Q: The target is a bacterial addiction module antidote protein of the HigA family.

Target sequence: MKNKIAPVHPGEILLEEFLKPMEITQYKLAKDLGLPLSRINQIVLSNRAITASTALLLSKYFNLSEEFWLNLQNRYDLETAKDKMKGQLETIRTATQAA

Starting minibinder sequence: EEVEEEEVEGEEEFPDDLQRLLKRLRRIFESSPDLDDLLAFLKFSPKYYTSNGQRYEIDITLSVKDGKIHYKIKVYKLPPQ

In silico complex, binder last:
Amino acid sequence: MKNKIAPVHPGEILLEEFLKPMEITQYKLAKDLGLPLSRINQIVLSNRAITASTALLLSKYFNLSEEFWLNLQNRYDLETAKDKMKGQLETIRTATQAA
Amino acid sequence: EEVEEEEVEGEEEFPDDLQRLLKRLRRIFESSPDLDDLLAFLKFSPKYYTSNGQRYEIDITLSVKDGKIHYKIKVYKLPPQ
Repeated sequence: MKNKIAPVHPGEILLEEFLKPMEITQYKLAKDLGLPLSRINQIVLSNRAITASTALLLSKYFNLSEEFWLNLQNRYDLETAKDKMKGQLETIRTATQAA
Repeated sequence: EEVEEEEVEGEEEFPDDLQRLLKRLRRIFESSPDLDDLLAFLKFSPKYYTSNGQRYEIDITLSVKDGKIHYKIKVYKLPPQ
């Protein structure tokens, strides 16, 4: 527990590594993307996933590959799921070993 | 996939906020499908970081080897001003 750094949500990356350095407010981002401000706020607070449609808008806005935000979300989902399912995963035998 | 993380000496001794920053940087480099994305990001990535009055320099090197992108992150603890 002490030695484990919590998974990084893509909303944290959006806020800390894009919006803050570029001096773009959440209000401006929401307006420019045509999205509700509350959705942007929930994403940056790590309370809402970045969906494919939102990912495409963000990638276009920041001139990044369309996969960029989805890859970040996928990594977060995997890390979070592993933390929640550790006991369940330990009960699963690999198909070559389950026989 | 084509991500090779370099070691950061004494990372466990860094303050939590710096460790968090380093984890965010690693996820960016691991999630980027091509060099152009990483180069665009590095234009505004911070080279210096201050935590509790201690200054750090963050040096990021990108390279391409055998068609794969590699990155190295080095962190230097700077002397007091």

A: All the structures and outcomes discussed here are a structural model's predictions, plausible but not confirmed by measurement.

Q: The first variant makes two mutations in the binder, R27K and F41Y. R27, in helix 1, lies against target V8 and R75 and forms a salt bridge with E79. F41, in helix 2, rests on target E17 and F18. Does the pair improve complementarity at the interface?

A: Yes, predicted binding improves greatly, and this becomes the parent sequence for further mutations. K27 keeps target V8 and E79 without crowding the positive R75, while Y41 adds a hydrogen bond to target E17. Binder D37 also gains contact with target F68. Less repulsion and the new hydrogen bond may both help, but their effects can't be separated.

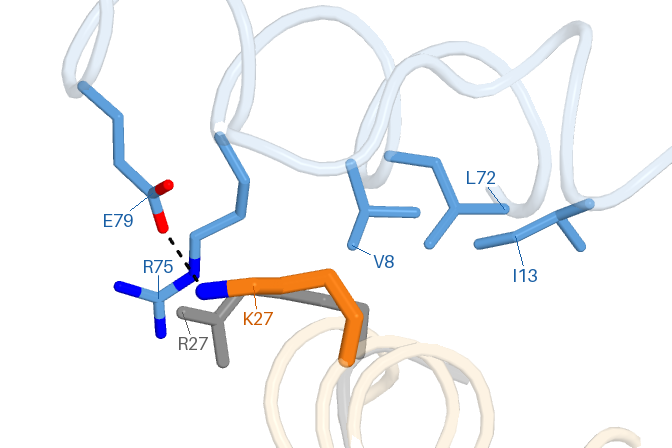
R27K near target V8, I13, L72, R75 and E79, with the old side chain in gray, the new one in orange and target residues in blue. These views use one predicted model apiece and draw its polar contacts as dashes; some don't hold up in repeat predictions, and the text doesn't count them.

Q: Binder S32, in a loop, only grazes target F68 and N71. True or false: S32M would cost some binding.

A: True, the model predicts a loss, so the parent sequence stays. M32 settles against target F68, and its neighbors gain contacts, but binder D37 loses its own contact with F68. The longer side chain may disturb the local fit.

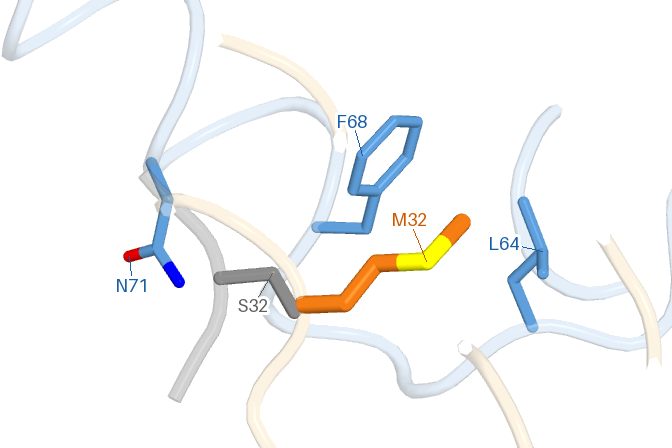
S32M with target L64, F68 and N71.

Q: I28, in the binder's helix 1, nestles against target I13, E17 and F68. Would you expect I28N to loosen the binder's hold?

A: Yes, the predicted hold loosens sharply, and I28 is kept. The model can't place this variant with confidence, so there are no new contacts to describe. Isoleucine probably covers a hydrophobic patch at target I13 and F68, where a polar amide would give up water and find few hydrogen-bonding partners.

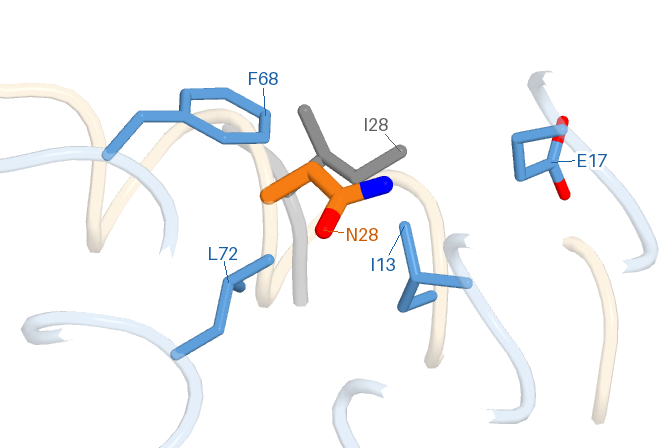
I28N with target I13, E17, F68 and L72.

Q: L25, in the same helix, just brushes target E17. Would L25K be a gain or a loss for binding?

A: A predicted gain, and K25 joins the parent sequence. The lysine forms a salt bridge with target E17, likely suiting that acidic neighbor better than leucine can. Elsewhere, binder K27, S32 and P46 pick up contacts with target I13, F68 and P21, respectively.

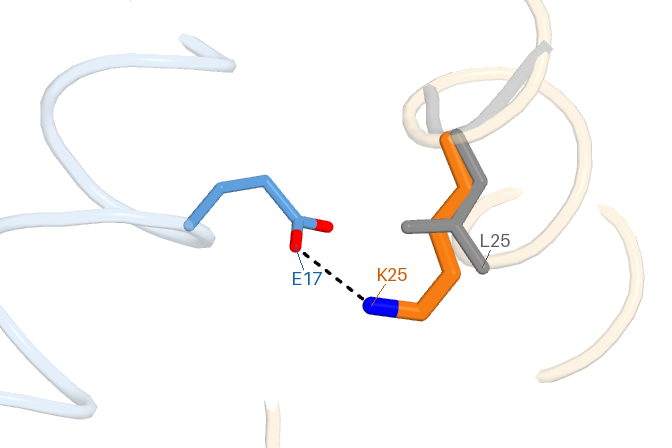
L25K with target E17.

Q: R20F and L21R come together in helix 1. Binder R20 hydrogen-bonds to the backbone of target A6 and P7 and pairs with E12, while binder L21 hardly reaches target E17. Is this variant expected to enhance or reduce affinity?

A: It is expected to reduce it, and neither mutation is kept. F20 finds no lasting contact, and R21 only skims target E16 and E17. The likely cause is that phenylalanine can't replace arginine's hydrogen bonds and salt bridge, though L21R may contribute.

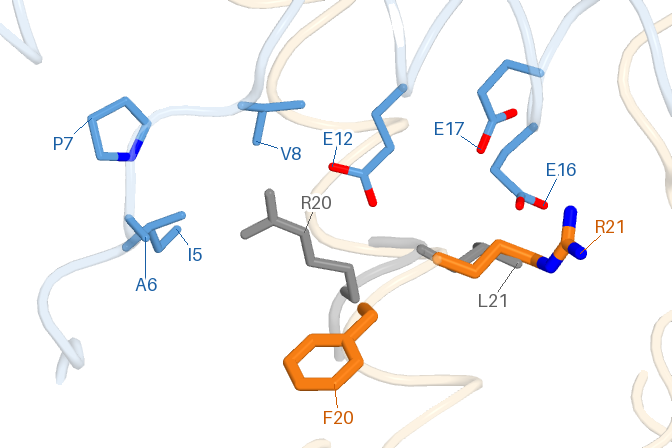
R20F and L21R with target I5, A6, P7, V8, E12, E16 and E17.

Q: Binder D16, in helix 1, makes no consistent contact with the target. Does D16E improve complementarity?

A: No, predicted binding is about the same, and the parent sequence stands. Glutamate carries the same charge and, despite its extra length, doesn't engage the target either.

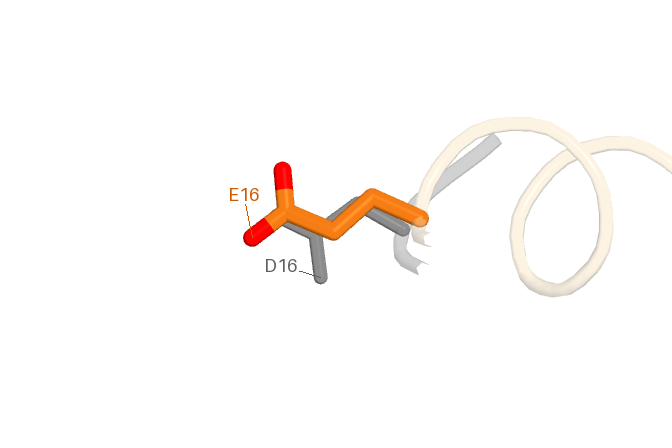
D16E, with no target residue close enough to draw.

Q: Now D16E is combined with two loop mutations, G10N and D34N. Binder G10 and D16 have no stable target contacts, and D34 lightly touches target S65. True or false: this variant would lose some binding.

A: False; modelled binding is roughly retained, and the parent sequence is unchanged. Binder N10 and E16 remain unengaged, and N34 still only brushes target S65. These changes seem too peripheral to matter much.

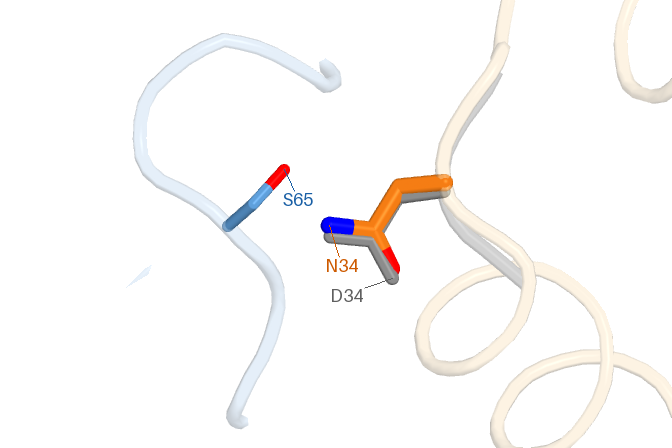
D34N with target S65.

Q: S32M comes up again, now in the parent sequence carrying K25, where the loop's S32 already rests on target F68. Would you expect it to loosen the hold?

A: Yes, the predicted hold is far weaker, so serine stays. M32 reaches target F68, N71 and L72, while binder K27 loses target I13. The contacts alone don't explain so large a drop, but two setbacks with methionine suggest that this position suits a small residue.

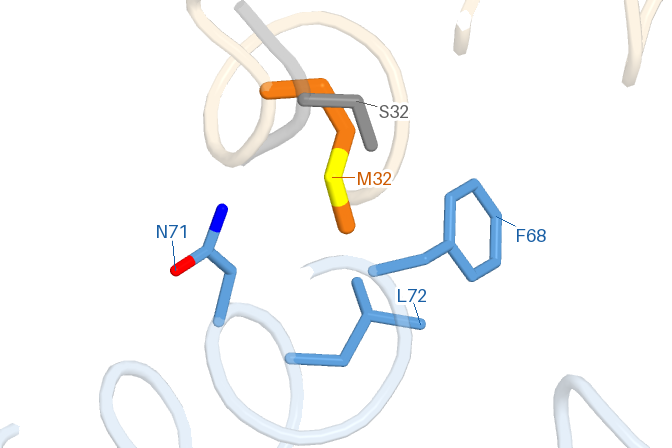
S32M with target F68, N71 and L72.

Q: Binder K25 has its salt bridge to target E17, and A40, in binder helix 2, scarcely meets target L64. Would K25S with A40M be a gain or a loss?

A: A loss in predicted binding, and both are dropped. M40 does lie against target L64, but S25 has no steady partner. Binder Y41 also loses its hydrogen bond to target E17 and its contact with F18, and binder P46 leaves target P21. Removing the lysine may unsettle this whole patch, although the methionine could share the blame.

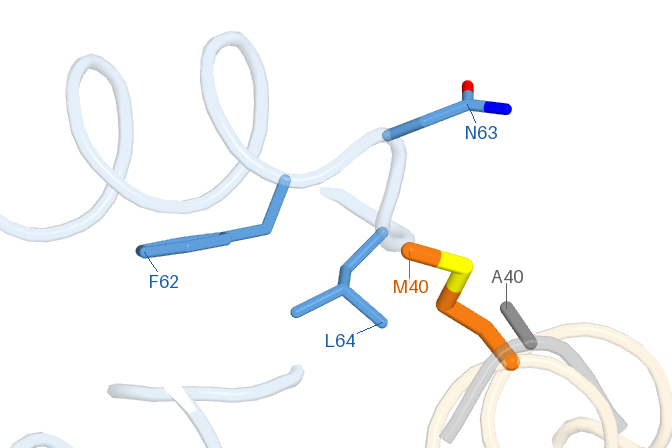
A40M with target F62, N63 and L64.

Q: In helix 1, binder K23 lies along target I5 and V8, and binder E30 hydrogen-bonds through its backbone to target R75. Are K23I and E30G together expected to enhance or reduce affinity?

A: They are expected to do neither, so the parent sequence stays. I23 keeps target I5 but not V8, and binder K27 loses target I13. G30 preserves the backbone hydrogen bond, which needs no side chain. The surviving contacts may be enough to explain the tolerance.

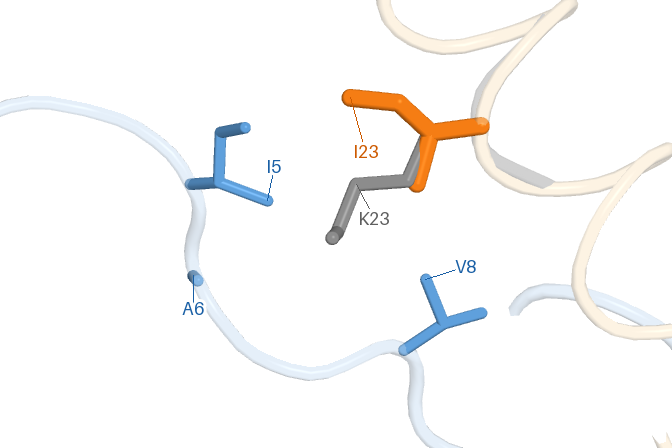
K23I with target I5, A6 and V8.

Q: Binder K27 now touches target I13 and pairs with E79, close to the like charge of R75. Does K27Y improve complementarity?

A: Not overall: computed binding hardly changes, and the mutation isn't adopted. Y27 lies against target V8, R75 and E79, hydrogen-bonding to E79 and the V8 backbone. Binder K23 gains hydrogen bonds to the backbone of target I5 and A6, and binder E30 pairs with target R75. These gains may merely offset the lost salt bridge to E79.

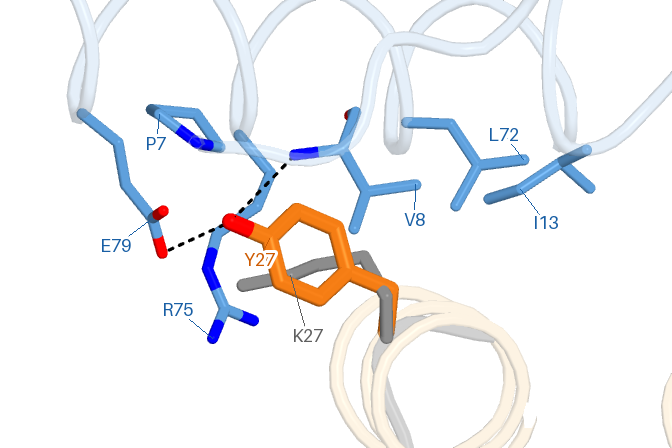
K27Y with target P7, V8, I13, L72, R75 and E79.

Q: The next variant combines Q19R, K27D and A40K. Binder Q19, in helix 1, has no regular target partner, K27 sits among target I13, R75 and E79, and A40 grazes target L64. True or false: these mutations would cost some binding.

A: False; predicted binding improves, and all three enter the parent sequence. R19 meets target I5. D27 forms a salt bridge with target R75, and although it sits near the negative E79, binder K23 now pairs with that glutamate, itself coming close to R75. K40 contacts target N63 and L64 and hydrogen-bonds to the N63 backbone. Rearranged charge pairs and a broader interface plausibly help, but no single mutation can take the credit.

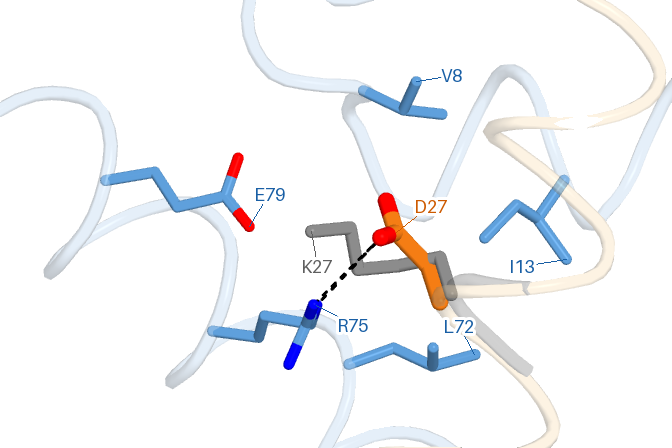
K27D with target V8, I13, L72, R75 and E79.

Q: Binder S32 rests on target F68. D37, in binder helix 2, contacts target L64, S65 and F68, hydrogen-bonding to both the backbone and side chain of S65. Would you expect S32W with D37H to loosen the hold?

A: Yes, it loosens greatly in the model, and the variant is set aside. W32 spreads over target F18, L64 and F68, but H37 only skims target N63. Binder E30, D34 and K40 also lose polar links to target R75, S65 and N63, respectively. Both the bulk at position 32 and the loss of aspartate's hydrogen bonds are plausible causes.

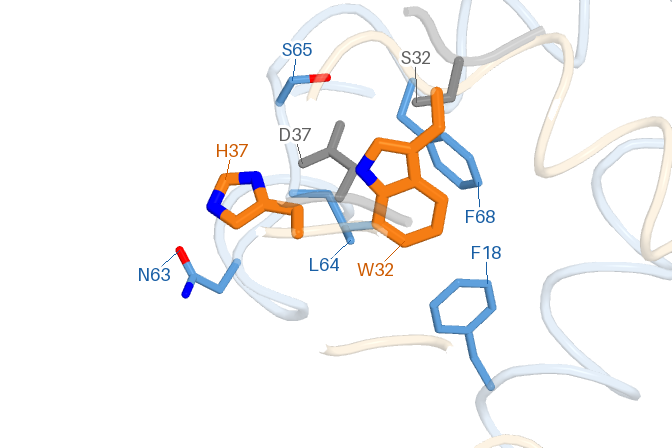
D37H and S32W with target F18, N63, L64, S65 and F68.

Q: Binder D27 pairs with target R75, S32 touches target F68, and K40 engages target N63 and L64. Would D27N, S32R and K40H together be a gain or a loss?

A: A predicted loss, so none carries forward. N27 holds target R75 by a hydrogen bond in place of the salt bridge, R32 leaves target F68 and just brushes N71, and H40 bonds to the backbone of target F62 instead. Weaker charge pairing and a large residue at position 32 could each contribute.

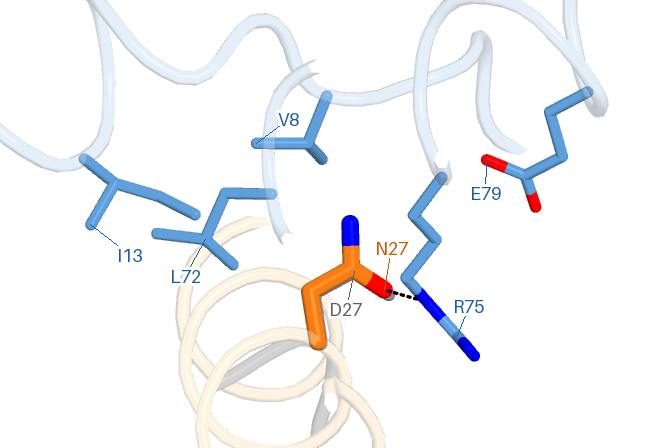
D27N with target V8, I13, L72, R75 and E79.

Q: Y48, in the binder's first strand, has no sustained contact with the target. Is Y48F expected to enhance or reduce affinity?

A: It is expected to do neither, and tyrosine stays. F48 is equally uninvolved, so the hydroxyl appears to matter little to the interface.

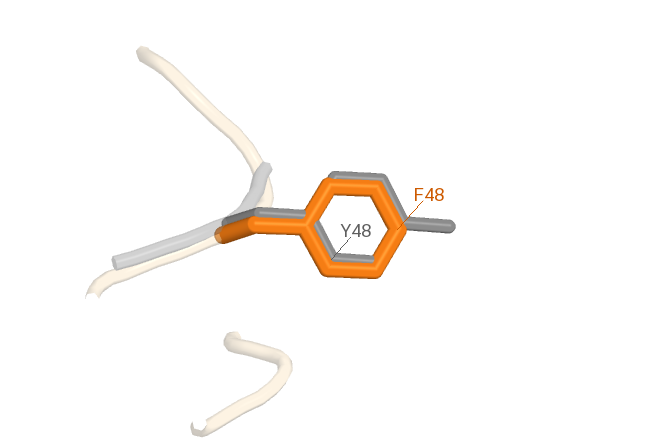
Y48F, with no target residue near enough to show.

Q: Binder E30, in helix 1, lies against target R75 and forms a salt bridge with it. Does E30Q improve complementarity?

A: No, predicted binding is essentially unchanged, and E30 remains. Q30 still touches target R75, now with a hydrogen bond, which seems an adequate substitute. Binder S31 gains target L72, while binder D34 loses its hydrogen bond to target S65.

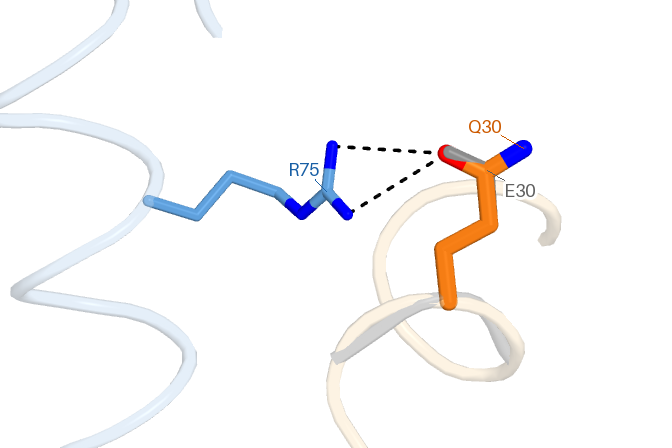
E30Q with target R75.

Q: Which design comes out best overall?

A: The one carrying Q19R, L25K, R27D, A40K and F41Y relative to the start. Its predicted binding is far better, and its interface is modelled with confidence.

Final sequence: EEVEEEEVEGEEEFPDDLRRLLKRKRDIFESSPDLDDLLKYLKFSPKYYTSNGQRYEIDITLSVKDGKIHYKIKVYKLPPQ

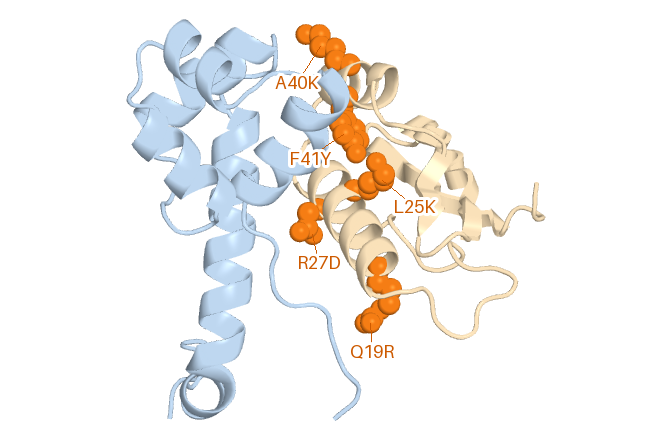
The final complex, with the target in pale blue, the binder in pale orange and side chains that differ from the start as orange spheres.

Q: What does this target want from a binder?

A: The predictions favor a hydrophobic center ringed by matched polar groups. At the center, binder I28 covers target I13 and F68, aromatic Y41 and F44 meet target F18, and Y41 also hydrogen-bonds to target E17.

Along helix 1, they favor positive side chains at binder positions 20, 24 and 25, facing target E12 and E17. The best design also pairs its K23 with target E79 and its D27 and E30 with target R75, though these binder positions tolerate some substitutions. On helix 2, its D37 and K40 supply hydrogen bonds to target S65 and N63.

The predictions argue against a polar residue like asparagine at binder position 28 and a bulky one at 32, however many contacts it adds. Variants that replace binder R20, K25 or D37 also fare worse, although always alongside another mutation, so keeping those side chains is the safer choice.